An arginine on one helix of the endoribonuclease YbeY marks this site, beside a stretch of hydrophobic strand and a loop bearing aromatic and acidic side chains. The binder is a nanobody, numbered sequentially rather than by an antibody scheme. All structures and binding effects here are computed, and however plausible, none has been measured.

Target: MNQVIDLQQKIQFDIAAICSYADSLSDAIAEAAGKTFSVAFISNERMKQLNSTFRGKDAATDVLSFPFEAQPFEPESDEIGDIVISAEQAQKQAAENGLSLEGEIKQLILHGVLHLCGYDHETDDGEMNARELELRDELGI

Starting nanobody: DVQLQASGGGSVQAGGSLRLSCVASQNLSELTFVGWYRQVPGSQRERVALIHGDDTNYAGSVEGRFTISRDNAKNSIYLQMNNLKPEDSAVYYCRAGLRRVYWGQGTQVTVSS

Structure prediction before any mutation:
């Protein structure tokens, strides 16, 4: 069961629908089969702090993905990482993209899960984009 | 690397209270997604409470009864658990970090009816 965690109070959306979607991704994405992840929704202010700390950029962004690094002393875990989304950026992008907020959030979560699975569109030859489009078609998003 | 040491578990009657503590070996203020999880045997680990900056999130089953707090000067995270119920019985773990995630050793909480 994948966890959805709302750590912001500015943007309203259907958390239950997002929970159901996140769980469906474990079944739909072969790369994530048998694995779990979390999705956290934060404010732009908190996202700006994270983006500065981890990416060196003094701005909010829409989504950051944090694949877990294995630790030698921990029990083996099926958790692959955390996805962190700015709810405010998602709302802005939904409007710009002509999508509902829920639709935009679903696309951001899919994008984040592919990063947790090892895809990197900044260093690949289009593999992530191709896989993402394939999965969006299969999921109806 | 960061070490997290959880303590404060024990046995208590229903309606009672416990306070869990977790001490970090390094500067807690540099860690993010700090919080508490719990697990009963044979089940997936369940989020209980998280704190990020001043923002908190609680599992619905504990909201209004549990309070997460943090004292960065003491490198400590706390979980005040009030009005405990038998279904709160579990091993409780503290957690911190993104990418490099750190878990404390568990502390057992047992609530008798």

Each variant is compared with the parent, the best design up to that point. Residues belong to the nanobody unless marked as the target's.

## Variant 1: L31->I

L31, in CDR1, has no steady contact with the target. Isoleucine is predicted to strengthen binding and is carried forward. It packs on target Q49 and L50, while H52 picks up target I42. Branching nearer the backbone probably presents its hydrophobic surface better to the helix.

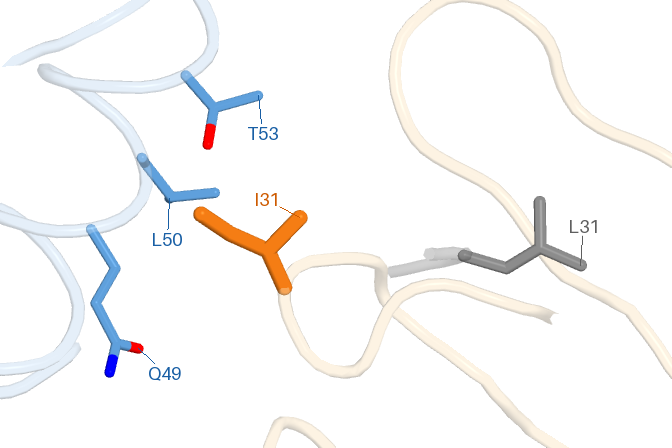
L31->I near target Q49, L50 and T53, with the old side chain gray, the new one orange and target residues blue. Here and below, any dashes link polar atoms that lie close in one sampled model; the text follows the consensus of the predictions, so the two can differ.

## Variant 2: G53->L

G53, in CDR2, only grazes target R46. This variant comes out behind in the prediction. Leucine packs on R46, but H52 loses target I42, and binder L50 trades target I5 for L7. The added bulk seems to displace its neighbors.

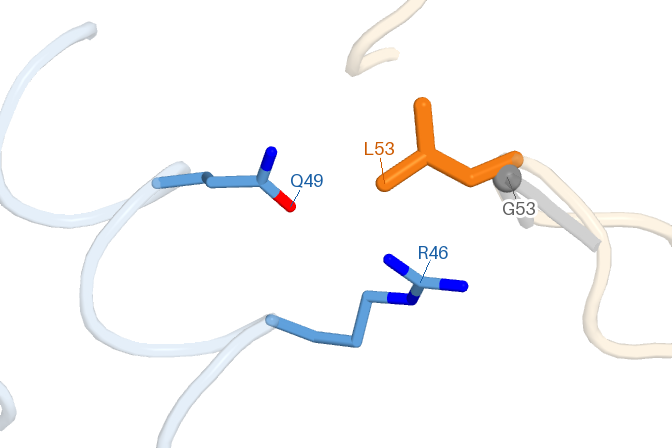
G53->L beside target R46 and Q49.

## Variant 3: I31->V and L50->T

I31 rests on target Q49 and L50, and the binder's L50, in CDR2, on target I5. Together the mutations are predicted to weaken binding sharply, and no reliable pose emerges. Both trim hydrophobic surface, but their effects cannot be separated.

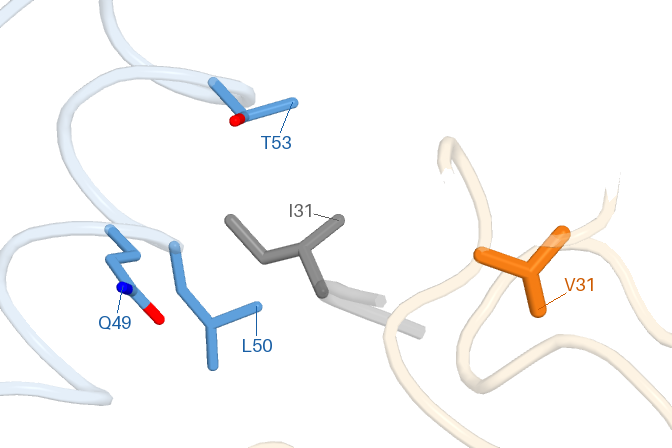
I31->V overlaid on the parent's pose, near target Q49, L50 and T53.

## Variant 4: V101->P

V101, in CDR3, lies against target F68. Proline comes out far behind in the prediction. It still touches F68, though R99 stops packing on target E69. Proline lacks a backbone NH and restricts the chain, so a distorted loop is a plausible cause.

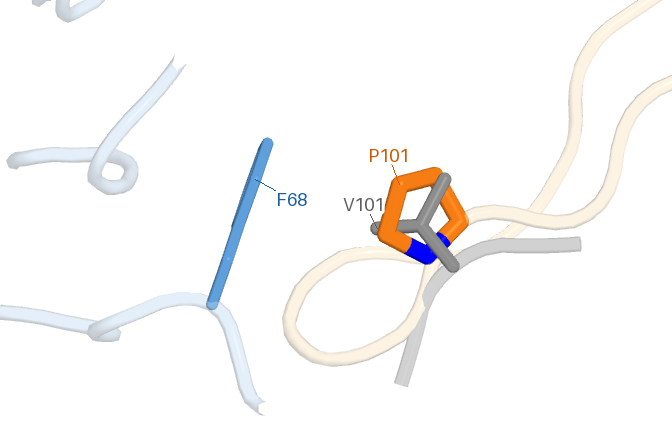
V101->P next to target F68.

## Variant 5: L50->Q and R99->E

Binder L50 touches target I5, while R99 in CDR3 packs on target F54 and E69 and shares a backbone hydrogen bond with E69. Predicted binding weakens greatly, leaving no trustworthy pose. A polar group against isoleucine or an acid near glutamate could be responsible.

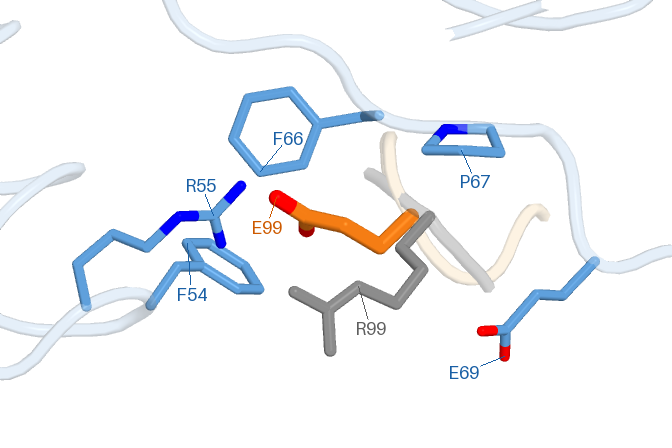
R99->E overlaid on the parent's pose, among target F54, F66 and E69.

## Variant 6: I31->M and D55->Y

I31 sits on target Q49 and L50, and D55 in CDR2 packs on target L7 and forms a salt bridge with target R46. The pair falls far behind in the prediction, with its placement uncertain. Tyrosine cannot keep the salt bridge, though methionine may also contribute.

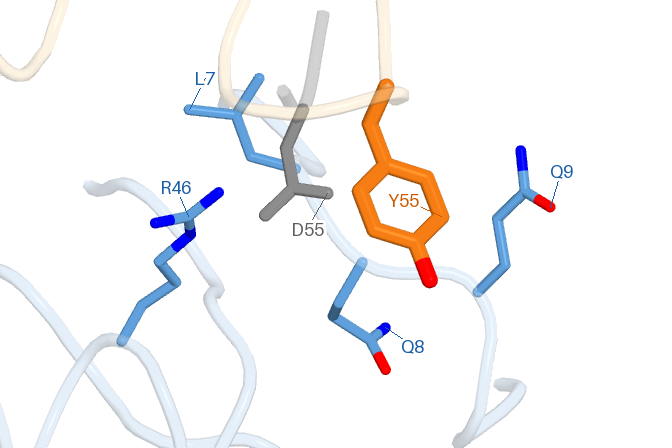
D55->Y near target L7, Q8, Q9 and R46.

## Variant 7: H52->L

H52, in CDR2, contacts target I42, R46 and L50. Leucine comes out ahead in the prediction and joins I31 in the parent. It packs on target L7 and R46, and F33 gains target D82. A nonpolar side chain likely suits L7 and the arginine's aliphatic stem better than histidine does.

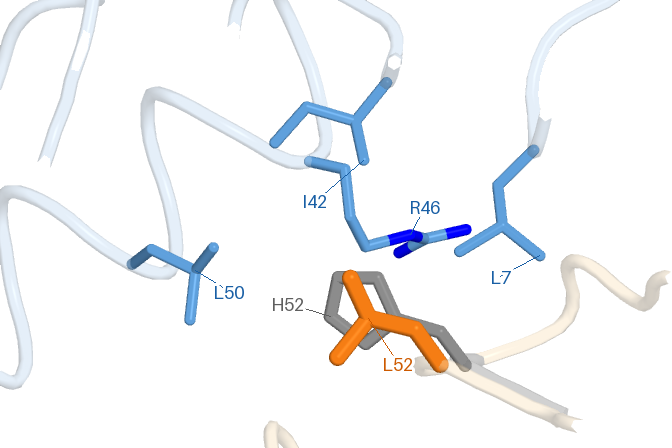
H52->L among target L7, I42, R46 and L50.

## Variant 8: R100->Y

R100, in CDR3, forms a salt bridge with target E69. The mutation is predicted to weaken binding substantially. Tyrosine hydrogen-bonds to E69 and packs on it and on target Q71, while R95 gains a salt bridge with target E79 and I31 loses target Q49. Neutral contacts apparently cannot replace a positive charge beside this acidic loop.

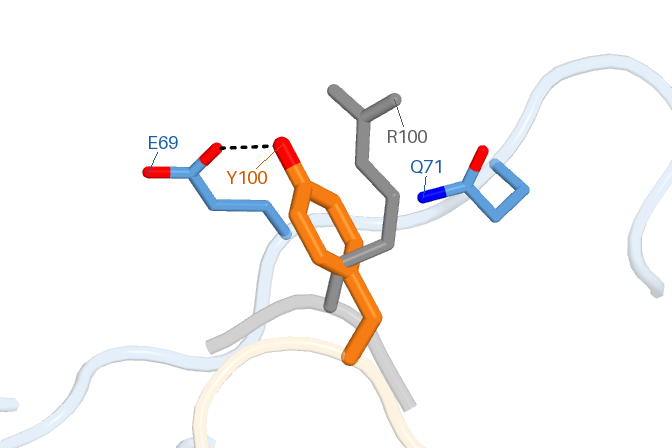
R100->Y beside target E69 and Q71.

## Variant 9: D54->S and N57->L

In CDR2, D54 brushes target R46, and N57 packs on target I5 and L7 and hydrogen-bonds to the backbone of target D6. The prediction puts this variant far behind, without a dependable pose. Leucine has no side-chain amide for that bond, and serine removes a charge near R46, so either could matter.

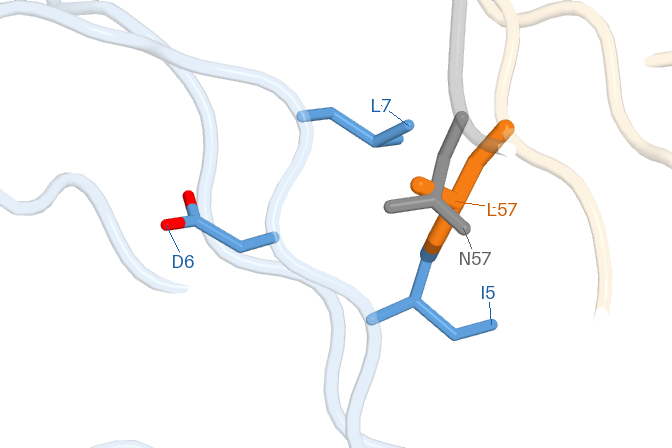
N57->L near target I5, D6 and L7.

## Variant 10: G53->L

G53 still only skims target R46, but its neighbor is now L52. Predicted binding is essentially unchanged, so the parent keeps glycine. L53 packs on target R46, Q49 and L50, while I31 loses its hold on that helix. One set of contacts seems to replace another. The contrast with variant 2 suggests that the cost of bulk here depends on residue 52.

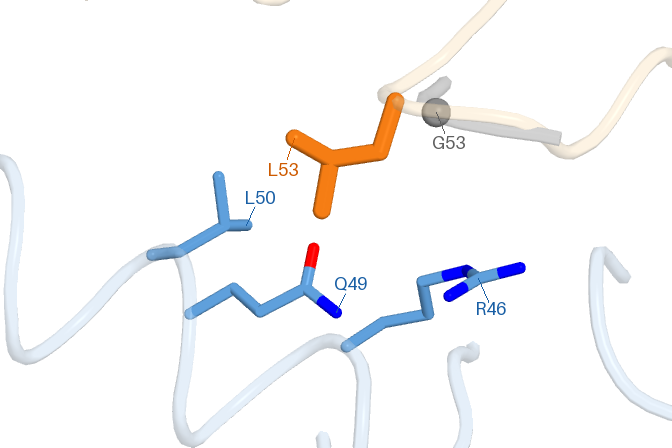
G53->L against target R46, Q49 and L50.

## Variant 11: R99->G

R99 packs on target F54, F66 and E69, with both a backbone hydrogen bond and a salt bridge to E69. Glycine comes out about level in the prediction and is not kept. It hardly touches the target loop, and I31 leaves the helix, but Q44 and L52 gain hydrogen bonds to target M1 and R46. These may compensate, or R99 may contribute less than its contacts suggest.

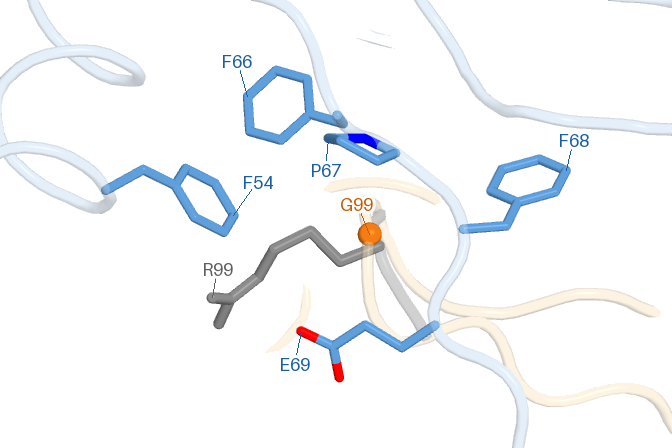
R99->G near target F54, F66, P67, F68 and E69.

## Variant 12: L52->D

L52 packs on target L7 and R46. Aspartate is predicted to weaken binding severely. It makes a salt bridge with R46, but the packing at 52 disappears, as do I31's helix contacts. Placing a charge among hydrophobic residues probably costs more than the ion pair returns.

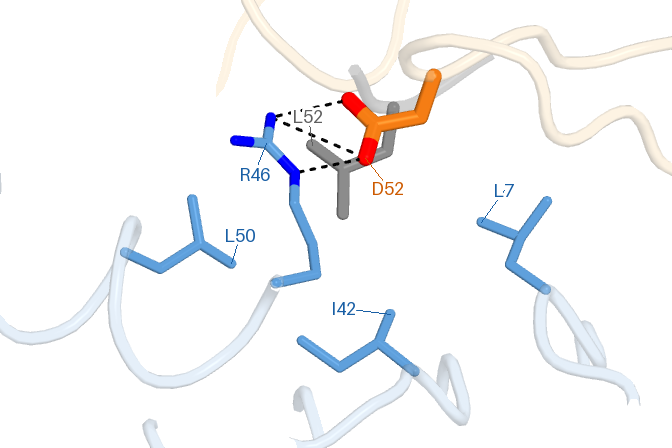
L52->D among target L7, I42, R46 and L50.

## Variant 13: F33->H and V101->I

F33, in CDR1, covers target L7, A40, D82 and V84, and V101 touches target F68. This combination lands far behind in the prediction and yields no convincing pose. Isoleucine is the milder change chemically, but the pair alone cannot show which mutation matters.

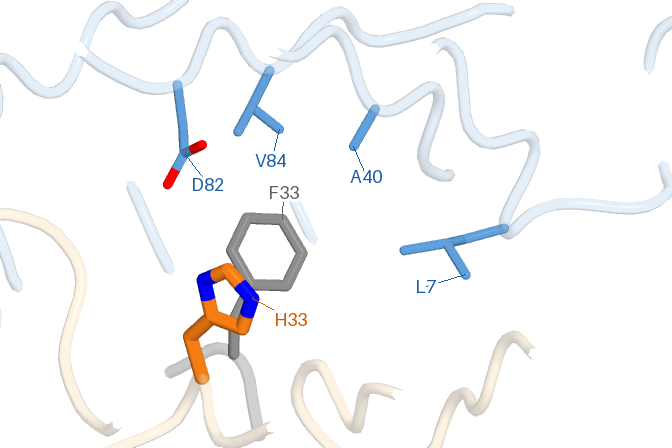
F33->H, made together with V101->I, near target L7, A40, D82 and V84.

## Variant 14: F33->H

Now only F33 changes, over the same patch around target L7 and V84. Predicted binding again weakens drastically, with no reliable pose. Histidine alone is therefore enough, presumably because a smaller, polar ring suits this largely hydrophobic surface poorly. The effect of V101->I remains unknown.

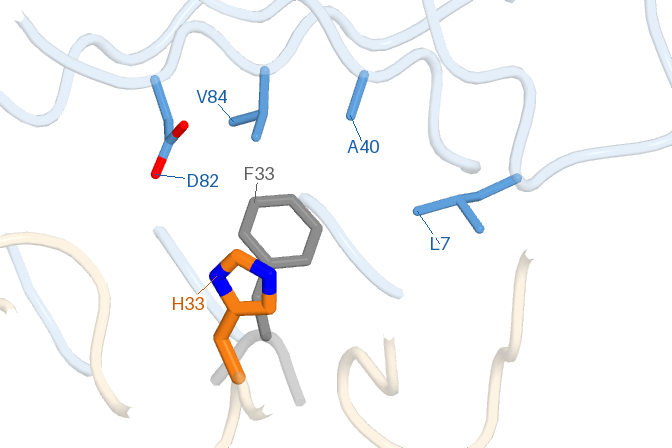
F33->H on its own, near target L7, A40, D82 and V84.

## Variant 15: L28->I and T56->I

L28 in CDR1 makes no lasting target contact, and T56 in CDR2 only grazes target D6 and L7. The pair is predicted to strengthen binding, and both pass into the parent. I28 stays clear of the target and I56 merely brushes target L7. Framework Q44 and R45 gain contacts with target M1 and Q3, while I31 loses target T53. The mutated residues' own contacts do not explain the gain, and neither can be credited alone.

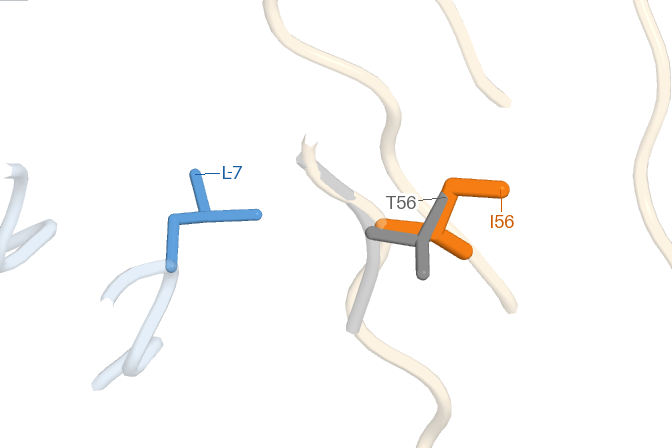
T56->I beside target L7.

## Variant 16: F33->D and N57->I

F33 covers the patch around target V84, and N57 lies on target I5 and L7 while bonding to the target D6 backbone. The variant trails by a wide margin in the prediction, and its pose is unresolved. Aspartate puts a charge on hydrophobic surface near target D82, and isoleucine removes the amide, so both are suspects.

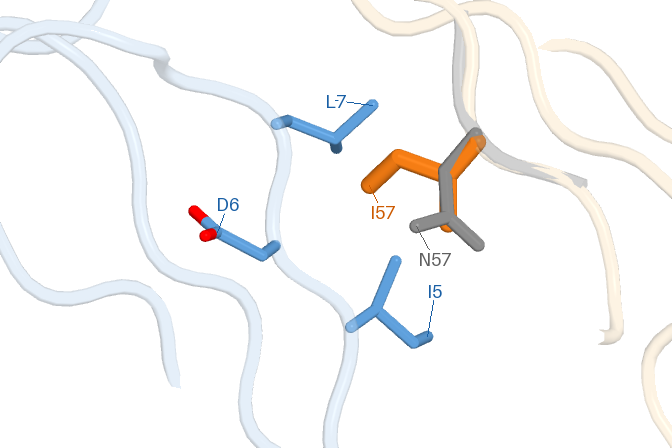
N57->I overlaid on the parent's pose, near target I5, D6 and L7.

## Variant 17: I31->L and N57->A

I31 packs on target Q49 and L50, and N57 holds the target's I5 to L7 segment. These mutations are predicted to weaken binding. L31 reaches target Q49, L50 and T53, but A57 keeps only target L7, and L52 loses target L50. The missing hydrogen bond to target D6 may matter, although leucine at 31 also trailed isoleucine earlier.

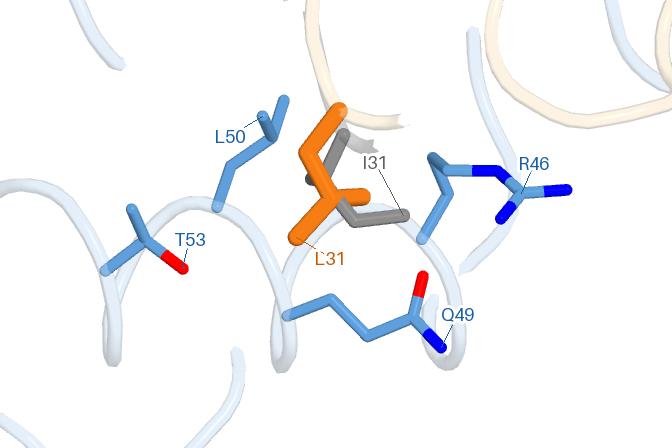
I31->L near target R46, Q49, L50 and T53.

## Variant 18: I31->F

I31 again starts against target Q49 and L50. Phenylalanine comes out far behind in the prediction. It finds no steady contact, and F33 loses target L7, A40 and D82. The ring is probably too bulky here and shifts CDR1 out of place.

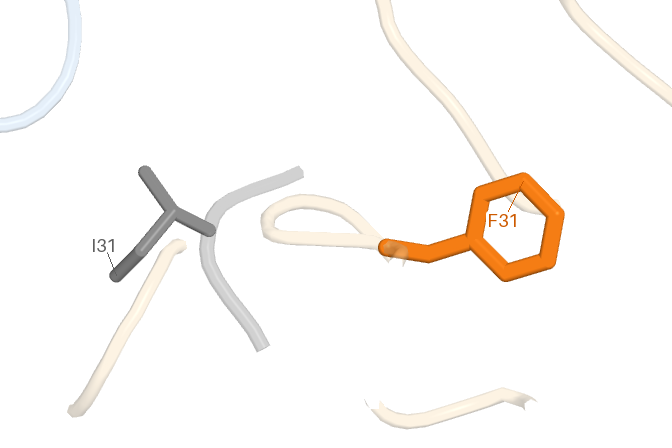
I31->F, with the parent overlaid on the new pose and no target residue close enough to draw.

## What the target wants

The best design is variant 15, carrying L28->I, L31->I, H52->L and T56->I. It comes out far ahead of the start in the prediction, with a confidently modelled interface.

Final nanobody: DVQLQASGGGSVQAGGSLRLSCVASQNISEITFVGWYRQVPGSQRERVALILGDDINYAGSVEGRFTISRDNAKNSIYLQMNNLKPEDSAVYYCRAGLRRVYWGQGTQVTVSS

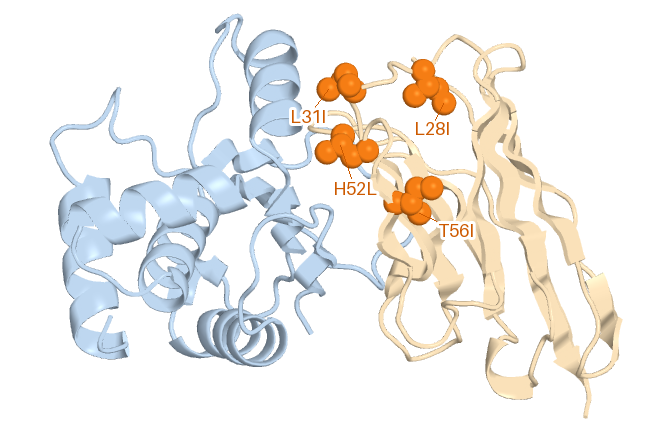
The final complex, with the target pale blue, the nanobody pale orange and the mutated side chains as orange spheres.

The predictions favor well-fitted hydrophobic side chains at the center: phenylalanine at 33 over target L7, A40 and V84, isoleucine at 31 against target Q49 and L50, and leucine at 52 along target R46. Isoleucines at 28 and 56 are supported only as a pair.

Around this core, the final model pairs D54 and D55 with target R46, and R95 with target D82. N57 bonds to the target D6 backbone, binder L50 covers target I5, and L98 and V101 meet the target's phenylalanines. Most of these were never changed alone, so their individual importance is less certain. Arginine is favored over tyrosine at 100, even though it makes no steady contact in the final model, whereas R99 can give way to glycine with little predicted effect.

The predictions argue against polar residues at 33, an acid at 52, a bulky ring at 31 and proline at 101. Leucine at 53 adds contacts but no predicted benefit.